How can a helical binder grip a surface where greasy side chains sit among charges of both signs? It must cover the nonpolar patches without stranding a charge away from water or a partner. That is the problem posed by this target, a cytochrome oxidase subunit II copper A binding domain-containing protein.

Target sequence: MKKILLFILALILSGCSQINKSENNTEEKVNKATLEDNNGNSGAEKEFTIMAKKWTFDPVVITVNQGDKVKLNIKSIDVAHGIVISEFNVDERLEPGKIINIEFTANKTGEFDFFCNVFCGEGHKDMKGKLIVE

The starting design is a 94-residue minibinder with two helices: QRLLLRILLILLIREFIEMVREMRRKIRSVFEEFEEVIERYRRNRNGNGNGNRRRRVRQQLEDILRYLRTLIREFKEESEEYIAQFTIIIALLA

Backbone model:
């Protein structure tokens, strides 16, 4: 934002012929998590796309049903991250620009933390999410 | 125009100083993580040689170093942007 202001001021000083539109897209948090709650559908397949970025996972909460086969497609968009879901033996490194596909069966009910285990900067220790198995 | 160029230069200098302060904070977090990893390793050396532990510590240090390289690259790129803008303003003031 501050760089955009200085760039706009420089353009004004170098000429009055054109006003470039400034980026006014403040990052809007868009929750695109699509959750399927299929009651009575034991062993359903649930698929999620997770984006890792400094310093969050998107979506930050994932809800599935016990017995679901869970497929996670996980991607880092900035630096290297990691994802750990200890209770389901998920431990993967997320290299920038690569999609990691993970499958597991949600065979335990409860709320389970997942978190980043690859140092990614000052917000690293707070980079976590929650898997809810109902 | 001359007054506007001076105001722009002052604003640009303030922006550069703030960028440097932000980079210092990020670098401090890197060194704090280095210290934490090293201290954790020193506390656990008394547990006798463990190849998996040593490999895990090495990986952690390499992850921190990789992040530091990213910070240095970003700092270089941002610094070059500011230098280019300074150069333009200085040329216009002459």
């Amino acid at each position: 934002m501050k760089k955009i202001l200085l760039f706009i001021l420089a353009l004004i000083l170098s000429g009055c012929s054109q006003i470039n539109k400034s980026e006014n897209n403040t990052e809007e948090k868009v929750n695109k998590a699509t959750l399927e709650d299929n009651n009575g559908n034991s062993g359903a397949e649930k698929e999620f796309t997770i984006m890792a970025k400094k310093w969050t996972f998107d979506p930050v909460v994932i809800t599935v049903n016990q017995g679901d086969k869970v497929k996670l497609n996980i991607k880092s968009i900035d630096v290297a991250h990691g994802i750990v879901i200890s209770e389901f033996n998920v431990d993967e490194r997320l290299e920038p620009g690569k999609i990691i596909n993970i499958e597991f069966t949600a065979n335990k009910t409860g709320e389970f933390d997942f978190f980043c285990n690859v140092f990614c900067g000052e917000g690293h220790k707070d980079m976590k999410g929650k898997l809810i198995v109902e | 125009q001359r007054l506007l160029l001076r105001i722009l230069l002052i604003l640009l200098i303030r922006e550069f100083i703030e960028m440097v302060r932000e980079m210092r904070r990020k670098i401090r977090s890197v060194f704090e993580e280095f210290e934490e990893v090293i201290e954790r390793y020193r506390r656990n050396r008394n547990g006798n040689g463990n190849g998996n532990r040593r490999r895990r510590v090495r990986q952690q240090l390499e992850d921190i170093l990789r992040y530091l390289r990213t910070l240095i690259r970003e700092f270089k790129e941002e610094s070059e942007e500011y230098i280019a803008q300074f150069t333009i303003i200085i040329a216009l003031l002459a």

Nothing here was measured in a lab: every structure and outcome is a computed prediction. Each variant is built from, and compared with, the incumbent, the best design so far. Residues belong to the binder unless marked as the target's.

At the start, helix 1 touches the target's Leu9, Phe119, Glu122 and Lys125. Helix 2 meets the target's Arg93, Glu95, Val79 and the loop from Val118 to Gly121.

Problem. Claim: the Asp63Pro variant and the incumbent bind about equally. True or false?

Solution. False; the variant is predicted to bind far worse. Asp63, in helix 2, forms a salt bridge with target Arg93 and rests against target Val118. With proline, the model cannot place the binder reliably. Proline lacks the charge and disrupts helical hydrogen bonding, and either could matter.

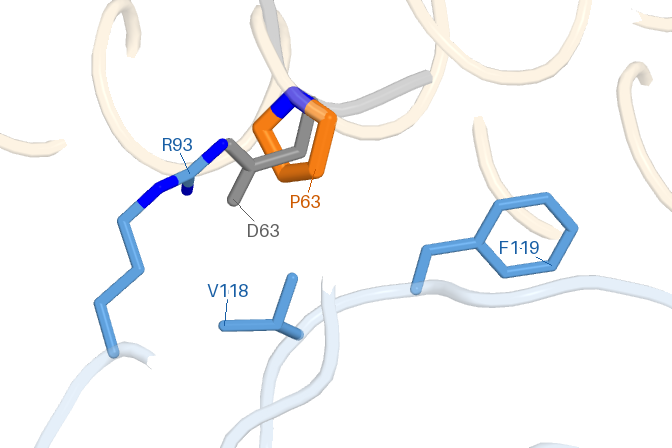
Asp63Pro near target Arg93, Val118 and Phe119, with the old side chain gray, the new one orange and target residues blue. The close-ups each come from a single predicted structure, whose polar contacts are dashed; the discussion ignores those that don't recur across predictions.

Problem. Would the Glu33Leu variant outcompete the incumbent for the target?

Solution. No, it is predicted to lose heavily. Glu33, in helix 1, lies against target Phe119, so leucine might seem a natural fit, yet no convincing complex emerges. Perhaps the position needs a long side chain with a polar tip.

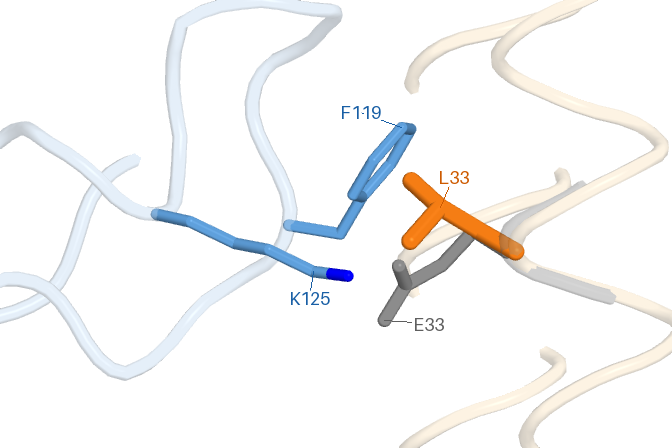
Glu33Leu, overlaid on the incumbent's pose, with target Phe119 and Lys125.

Problem. Is there any binding benefit from Leu4Gln + Ile64Leu + Glu81Gly?

Solution. None; it is a large predicted liability, and the binder's placement becomes uncertain. Of these residues, only Ile64 in helix 2 has a steady contact, with target Phe119. Leucine may fit that ring differently, but glycine could also loosen the helix.

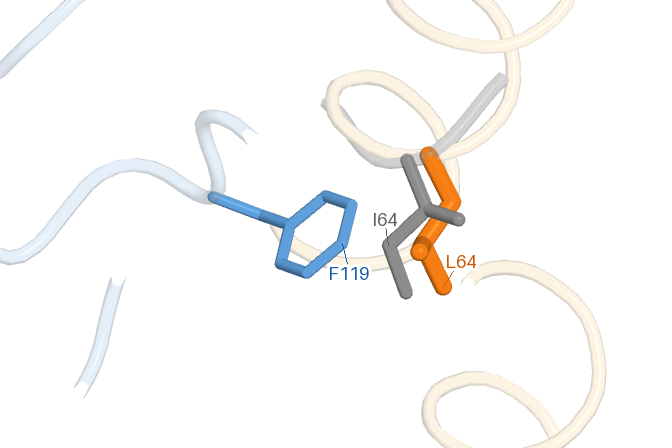
Ile64Leu, overlaid on the incumbent's pose, with target Phe119.

Problem. Does Leu12Ser + Asp63Glu + Glu78Gln strengthen binding?

Solution. No, predicted binding gets weaker, with no dependable pose. Glu63 keeps the charge that pairs with target Arg93 but carries it farther out, possibly spoiling the geometry. Leu12 and Glu78 have no regular target partners at this stage, though their replacements may share the blame.

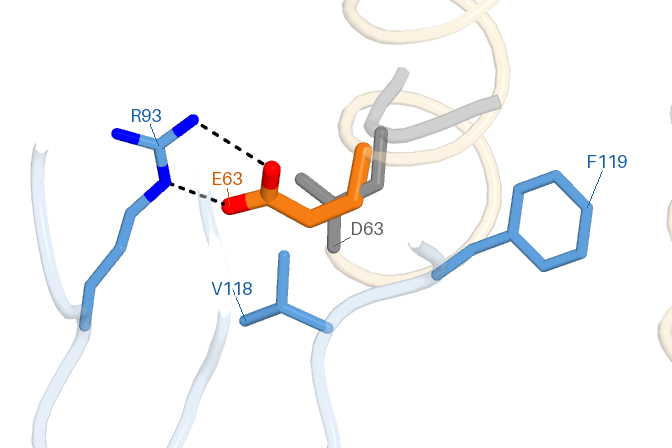
Asp63Glu with target Arg93, Val118 and Phe119.

Problem. Claim: the Leu11Ile + Ser29Asp + Thr70Glu variant binds about as well as the incumbent. True or false?

Solution. False; modelled binding is far worse, and the pose is unresolved. Ser29, in helix 1, sits against target Glu122, which could repel an aspartate. Thr70 grazes target Val79, a poor neighbour for a new charge, while Leu11 makes no lasting contact.

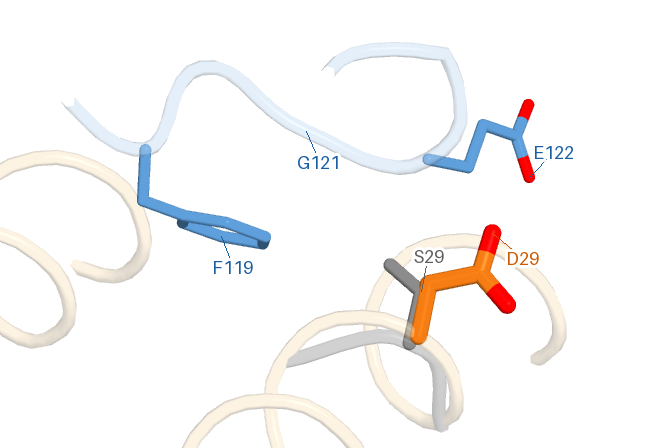
Ser29Asp, overlaid on the incumbent's pose, with target Phe119, Gly121 and Glu122.

Problem. Would the Lys26Glu variant outcompete the incumbent?

Solution. Yes, by a wide predicted margin, and it becomes the incumbent. Lys26, in helix 1, has no steady partner. Glu26 packs against target Trp55 and hydrogen-bonds to the backbone of target Glu122. Nearby, Arg25 now meets target Glu122, and Val30 meets target Phe119. These gains apparently outweigh bringing two glutamates close together: a carboxylate can accept a backbone hydrogen bond even from an acidic residue.

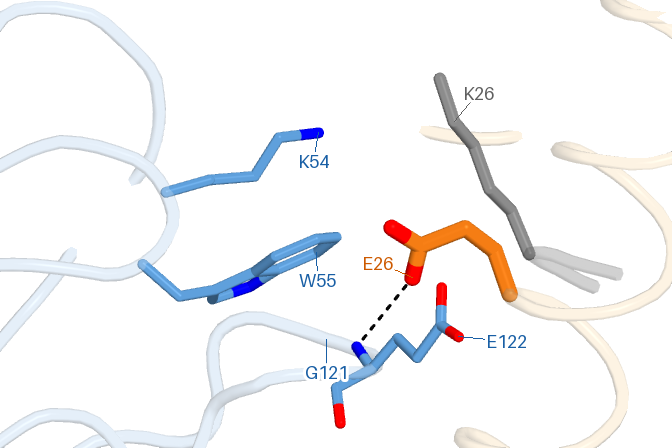
Lys26Glu with target Lys54, Trp55, Gly121 and Glu122.

Problem. Is there any binding benefit from Glu33Gln + Glu36Val + Arg66Gln?

Solution. None; it is a predicted liability. Gln33 still touches target Phe119, but Val36 gives up the salt bridge from helix 1 to target Lys125. In helix 2, Arg66 pairs with target Glu95 while lying near the like-charged target Arg93; Gln66 instead hydrogen-bonds to that arginine. The lost ion pairs probably cost more than this repays.

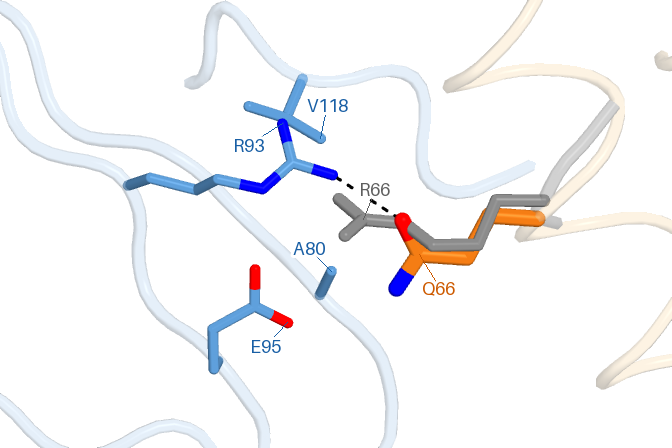
Arg66Gln with target Ala80, Arg93, Glu95 and Val118.

Problem. Does Met19Phe + Val20Ile + Ser29Ala strengthen binding?

Solution. Yes, predicted binding strengthens, and all three substitutions pass into the new incumbent. Ala29 rests against target Glu122 as serine did, and positions 19 and 20 have no steady target contact before or after. Contacts do not explain the gain. A more stable helix 1 is possible, but no single substitution can be credited.

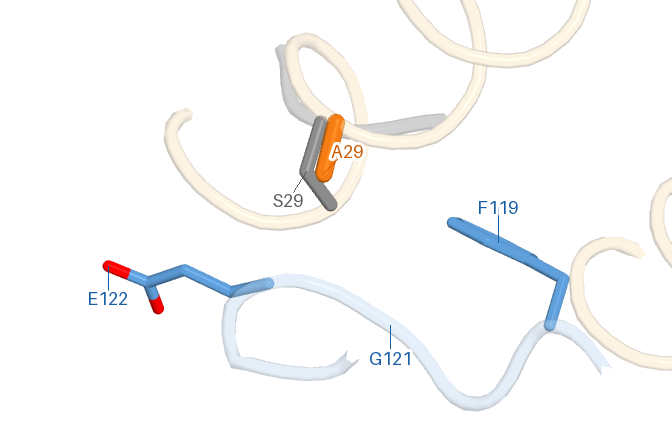
Ser29Ala with target Phe119, Gly121 and Glu122.

Problem. Claim: the Ile64Tyr + Arg66Lys + Glu81Gln variant and the incumbent bind about equally. True or false?

Solution. False; the variant is expected to bind far worse. Tyr64 still meets target Phe119, and Lys66 keeps the bridge to target Glu95, but Gln81 loses the incumbent's contact with target Lys2. Elsewhere, Glu33 takes over target Lys125 from Glu36, Asp63 leaves target Val118, and Tyr67 gains hydrogen bonds to target Lys54 and the backbone of target Cys120. The bulkier Tyr64 may force this rearrangement.

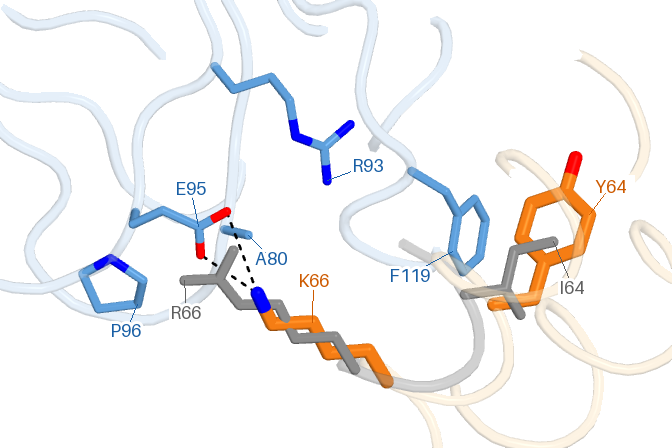
Arg66Lys and Ile64Tyr with target Ala80, Arg93, Glu95, Pro96 and Phe119.

Problem. Would the Glu33Leu + Glu36His + Asp63Tyr variant outcompete the incumbent?

Solution. No, it is predicted to lose by a long way, and no trustworthy pose remains. The acids that pair with target Lys125 and Arg93 are both gone, and Glu33Leu has already proved costly alone.

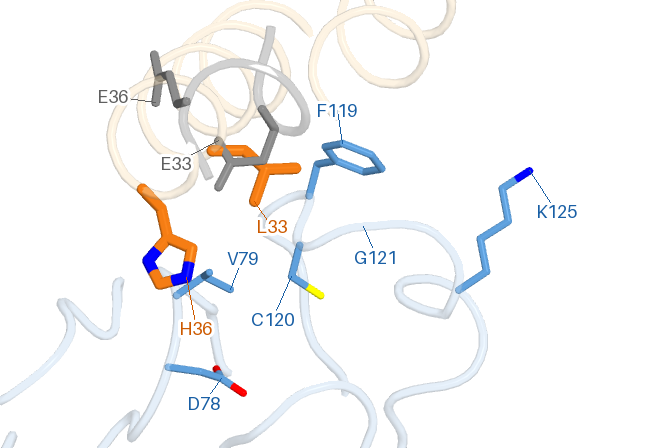
Glu33Leu and Glu36His with target Asp78, Val79, Phe119, Cys120, Gly121 and Lys125.

Problem. Is there any binding benefit from Ala29Gln + Ile64Leu + Tyr67Thr?

Solution. None; the computed penalty is large, and the binder has no clear placement. Tyr67, in helix 2, spreads over target Val79, Phe119, Cys120 and Gly121, an area threonine is too small to cover. That is a likely cause, though Gln29 adds bulk beside target Glu122 and Leu64 reshapes the contact with target Phe119.

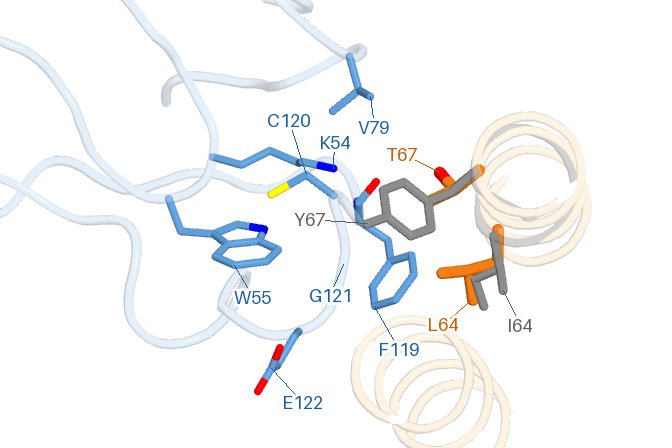
Tyr67Thr and Ile64Leu, overlaid on the incumbent's pose, with target Trp55, Val79 and Phe119 to Glu122.

Problem. Does Ala29Ser + Thr70Val + Tyr82Phe strengthen binding?

Solution. No, predicted binding stays about the same, so the incumbent stands. Ser29 adds a hydrogen bond to the backbone of target Glu122, Val70 brushes target Val79 as threonine did, and Phe82 drops a faint contact with target Met1. The pose shifts, and Tyr67 hydrogen-bonds to target Lys54 and the backbone of target Cys120. Extra hydrogen bonds need not bring a net gain.

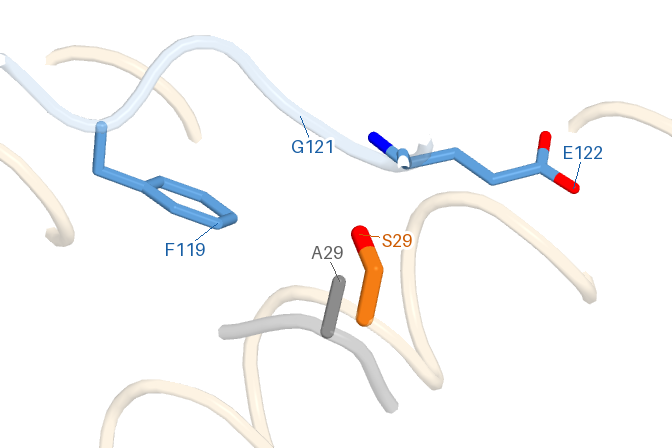
Ala29Ser with target Phe119, Gly121 and Glu122.

Problem. Claim: the Ala29Glu variant binds about as well as the incumbent. True or false?

Solution. False; it is predicted to bind worse. Glu29 keeps the contact with target Glu122 and also reaches target Phe119. Unlike Glu26, however, it gains no backbone hydrogen bond to offset its charge. Small, neutral side chains seem better suited here.

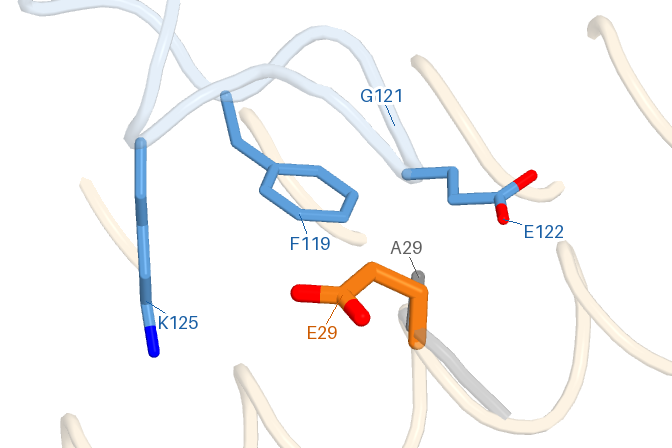
Ala29Glu with target Phe119, Gly121, Glu122 and Lys125.

Problem. Would the Leu8Gln + Glu15Ala + Ile88Thr variant outcompete the incumbent?

Solution. Plausibly not; the predictions are evenly matched, and the incumbent stays. All three positions face the target's N-terminal segment. Position 8 moves from target Ile8 to Ile12, Ala15 loses target Met1 and the backbone hydrogen bond to target Lys2, and Thr88 releases target Leu9. Phe19 and Glu78 pick up target Met1, suggesting an adaptable patch.

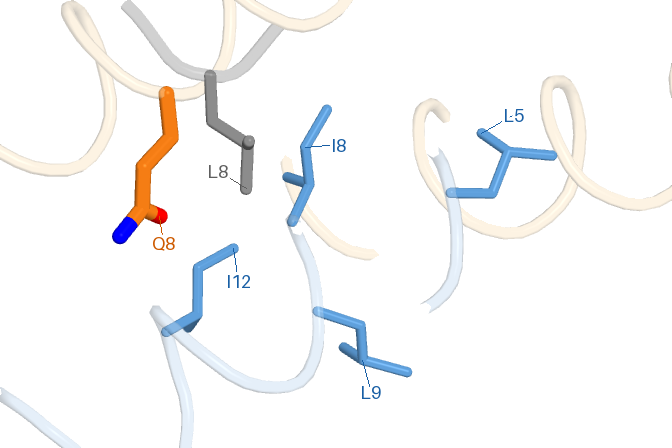
Leu8Gln with target Leu5, Ile8, Leu9 and Ile12.

Problem. Is there any binding benefit from Leu11Ile?

Solution. No predicted benefit and no harm, so it is not kept. Neither side chain at this helix 1 position holds a target contact. This suggests that Ser29Asp or Thr70Glu caused the earlier loss in which Leu11Ile took part.

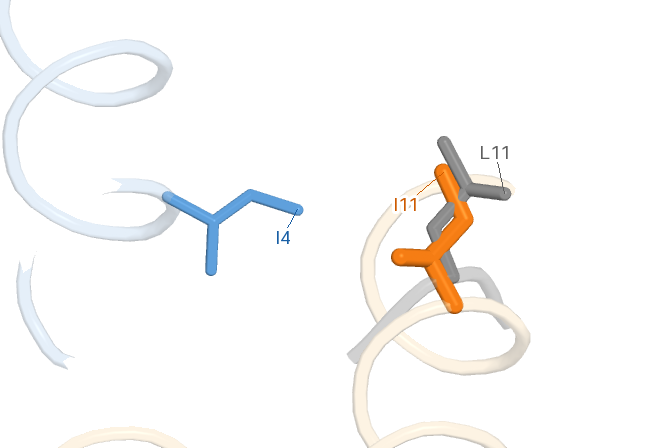
Leu11Ile with target Ile4.

Problem. Does Glu15Lys + Glu26Val + Tyr67Lys strengthen binding?

Solution. No, modelled binding gets much weaker, and the pose cannot be trusted. Valine cannot make Glu26's hydrogen bond to the backbone of target Glu122. Lys67 trades a broad ring for a flexible, charged chain near target Phe119, and Lys15 puts a positive charge by target Lys2. Any of these could contribute.

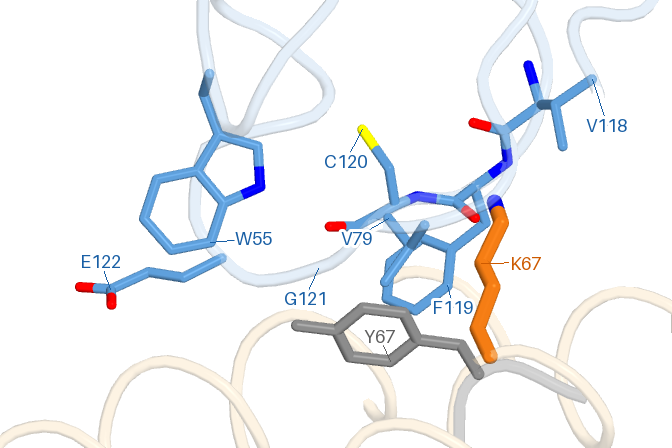
Tyr67Lys, overlaid on the incumbent's pose, with target Trp55, Val79 and Val118 to Glu122.

Problem. Claim: the Glu26Lys + Glu33Asp + Arg66Ala variant and the incumbent bind about equally. True or false?

Solution. False; predicted binding is far worse, with no settled pose. Lys26 undoes the substitution that engaged target Trp55 and Glu122, and is a strong suspect. Asp33 also offers less reach along target Phe119, and Ala66 cannot pair with target Glu95.

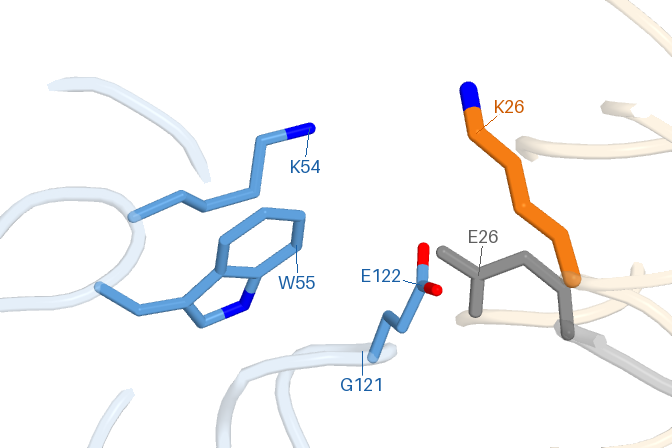
Glu26Lys with target Lys54, Trp55, Gly121 and Glu122.

Problem. Would the Leu8Ile + Glu26Thr + Glu33Gln variant outcompete the incumbent?

Solution. No, it is expected to lose heavily. Thr26 only grazes target Glu122, losing both the backbone hydrogen bond and target Trp55. Ile8 trades its packing against target Ile8 for a light touch on target Leu9, while Gln33 stays on target Phe119. The short threonine is the likeliest cause, although it is not tested alone.

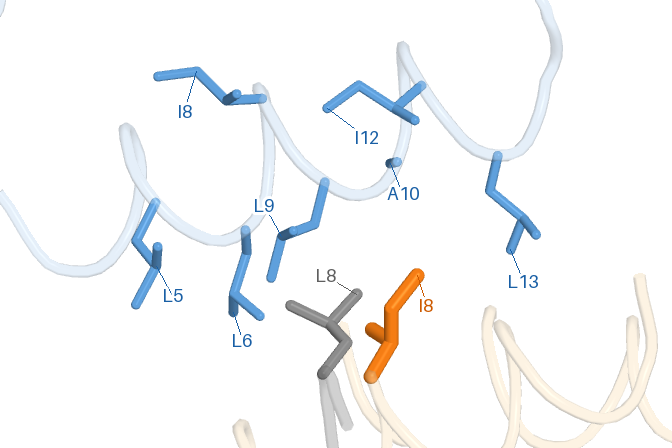
Leu8Ile with target Leu5, Leu6, Ile8, Leu9, Ile12 and Leu13.

Problem. Is there any binding benefit from Arg54Glu?

Solution. The prediction shows neither benefit nor harm, and the incumbent stays. Position 54, in helix 2, has no steady target contact with either charge, which probably explains the indifference.

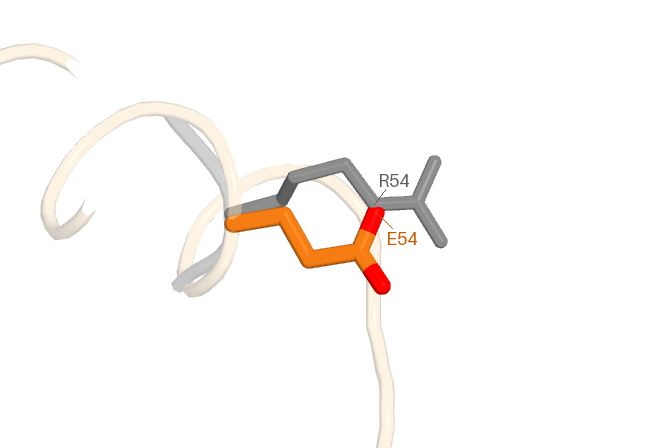
Arg54Glu, with the incumbent overlaid on the variant's pose and no target residue close enough to draw.

The best design overall carries Met19Phe + Val20Ile + Lys26Glu + Ser29Ala. It is predicted to bind far better than the start, through a confidently modelled interface.

Final sequence: QRLLLRILLILLIREFIEFIREMRREIRAVFEEFEEVIERYRRNRNGNGNGNRRRRVRQQLEDILRYLRTLIREFKEESEEYIAQFTIIIALLA

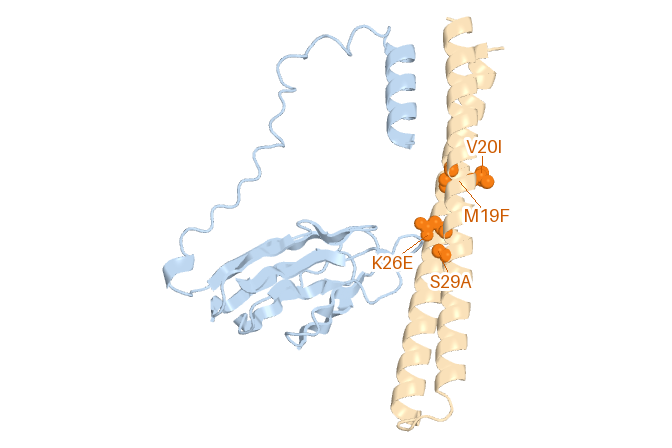
The final complex, with the target pale blue, the binder pale orange and side chains that differ from the start as orange spheres.

What, then, does this target want? The predictions favor a binder that surrounds the target's Phe119 with Val30, Glu33, Ile64 and a broad aromatic ring at position 67. They favor glutamate at 26, long enough to reach target Trp55 and accept a hydrogen bond from the backbone of target Glu122, and a small, neutral residue at 29. Around this centre they favor complementary charges: Arg25 with target Glu122, Glu36 with target Lys125, Asp63 with target Arg93 and Arg66 with target Glu95. Support for these pairs, and for Ile64 and Tyr67, comes mostly from modelled contacts and combined substitutions.

The clearest things to avoid are proline at 63, leucine at 33, glutamate at 29 and lysine at 26. Positions 11 and 54, and the contacts with the target's N-terminal helix, appear more forgiving.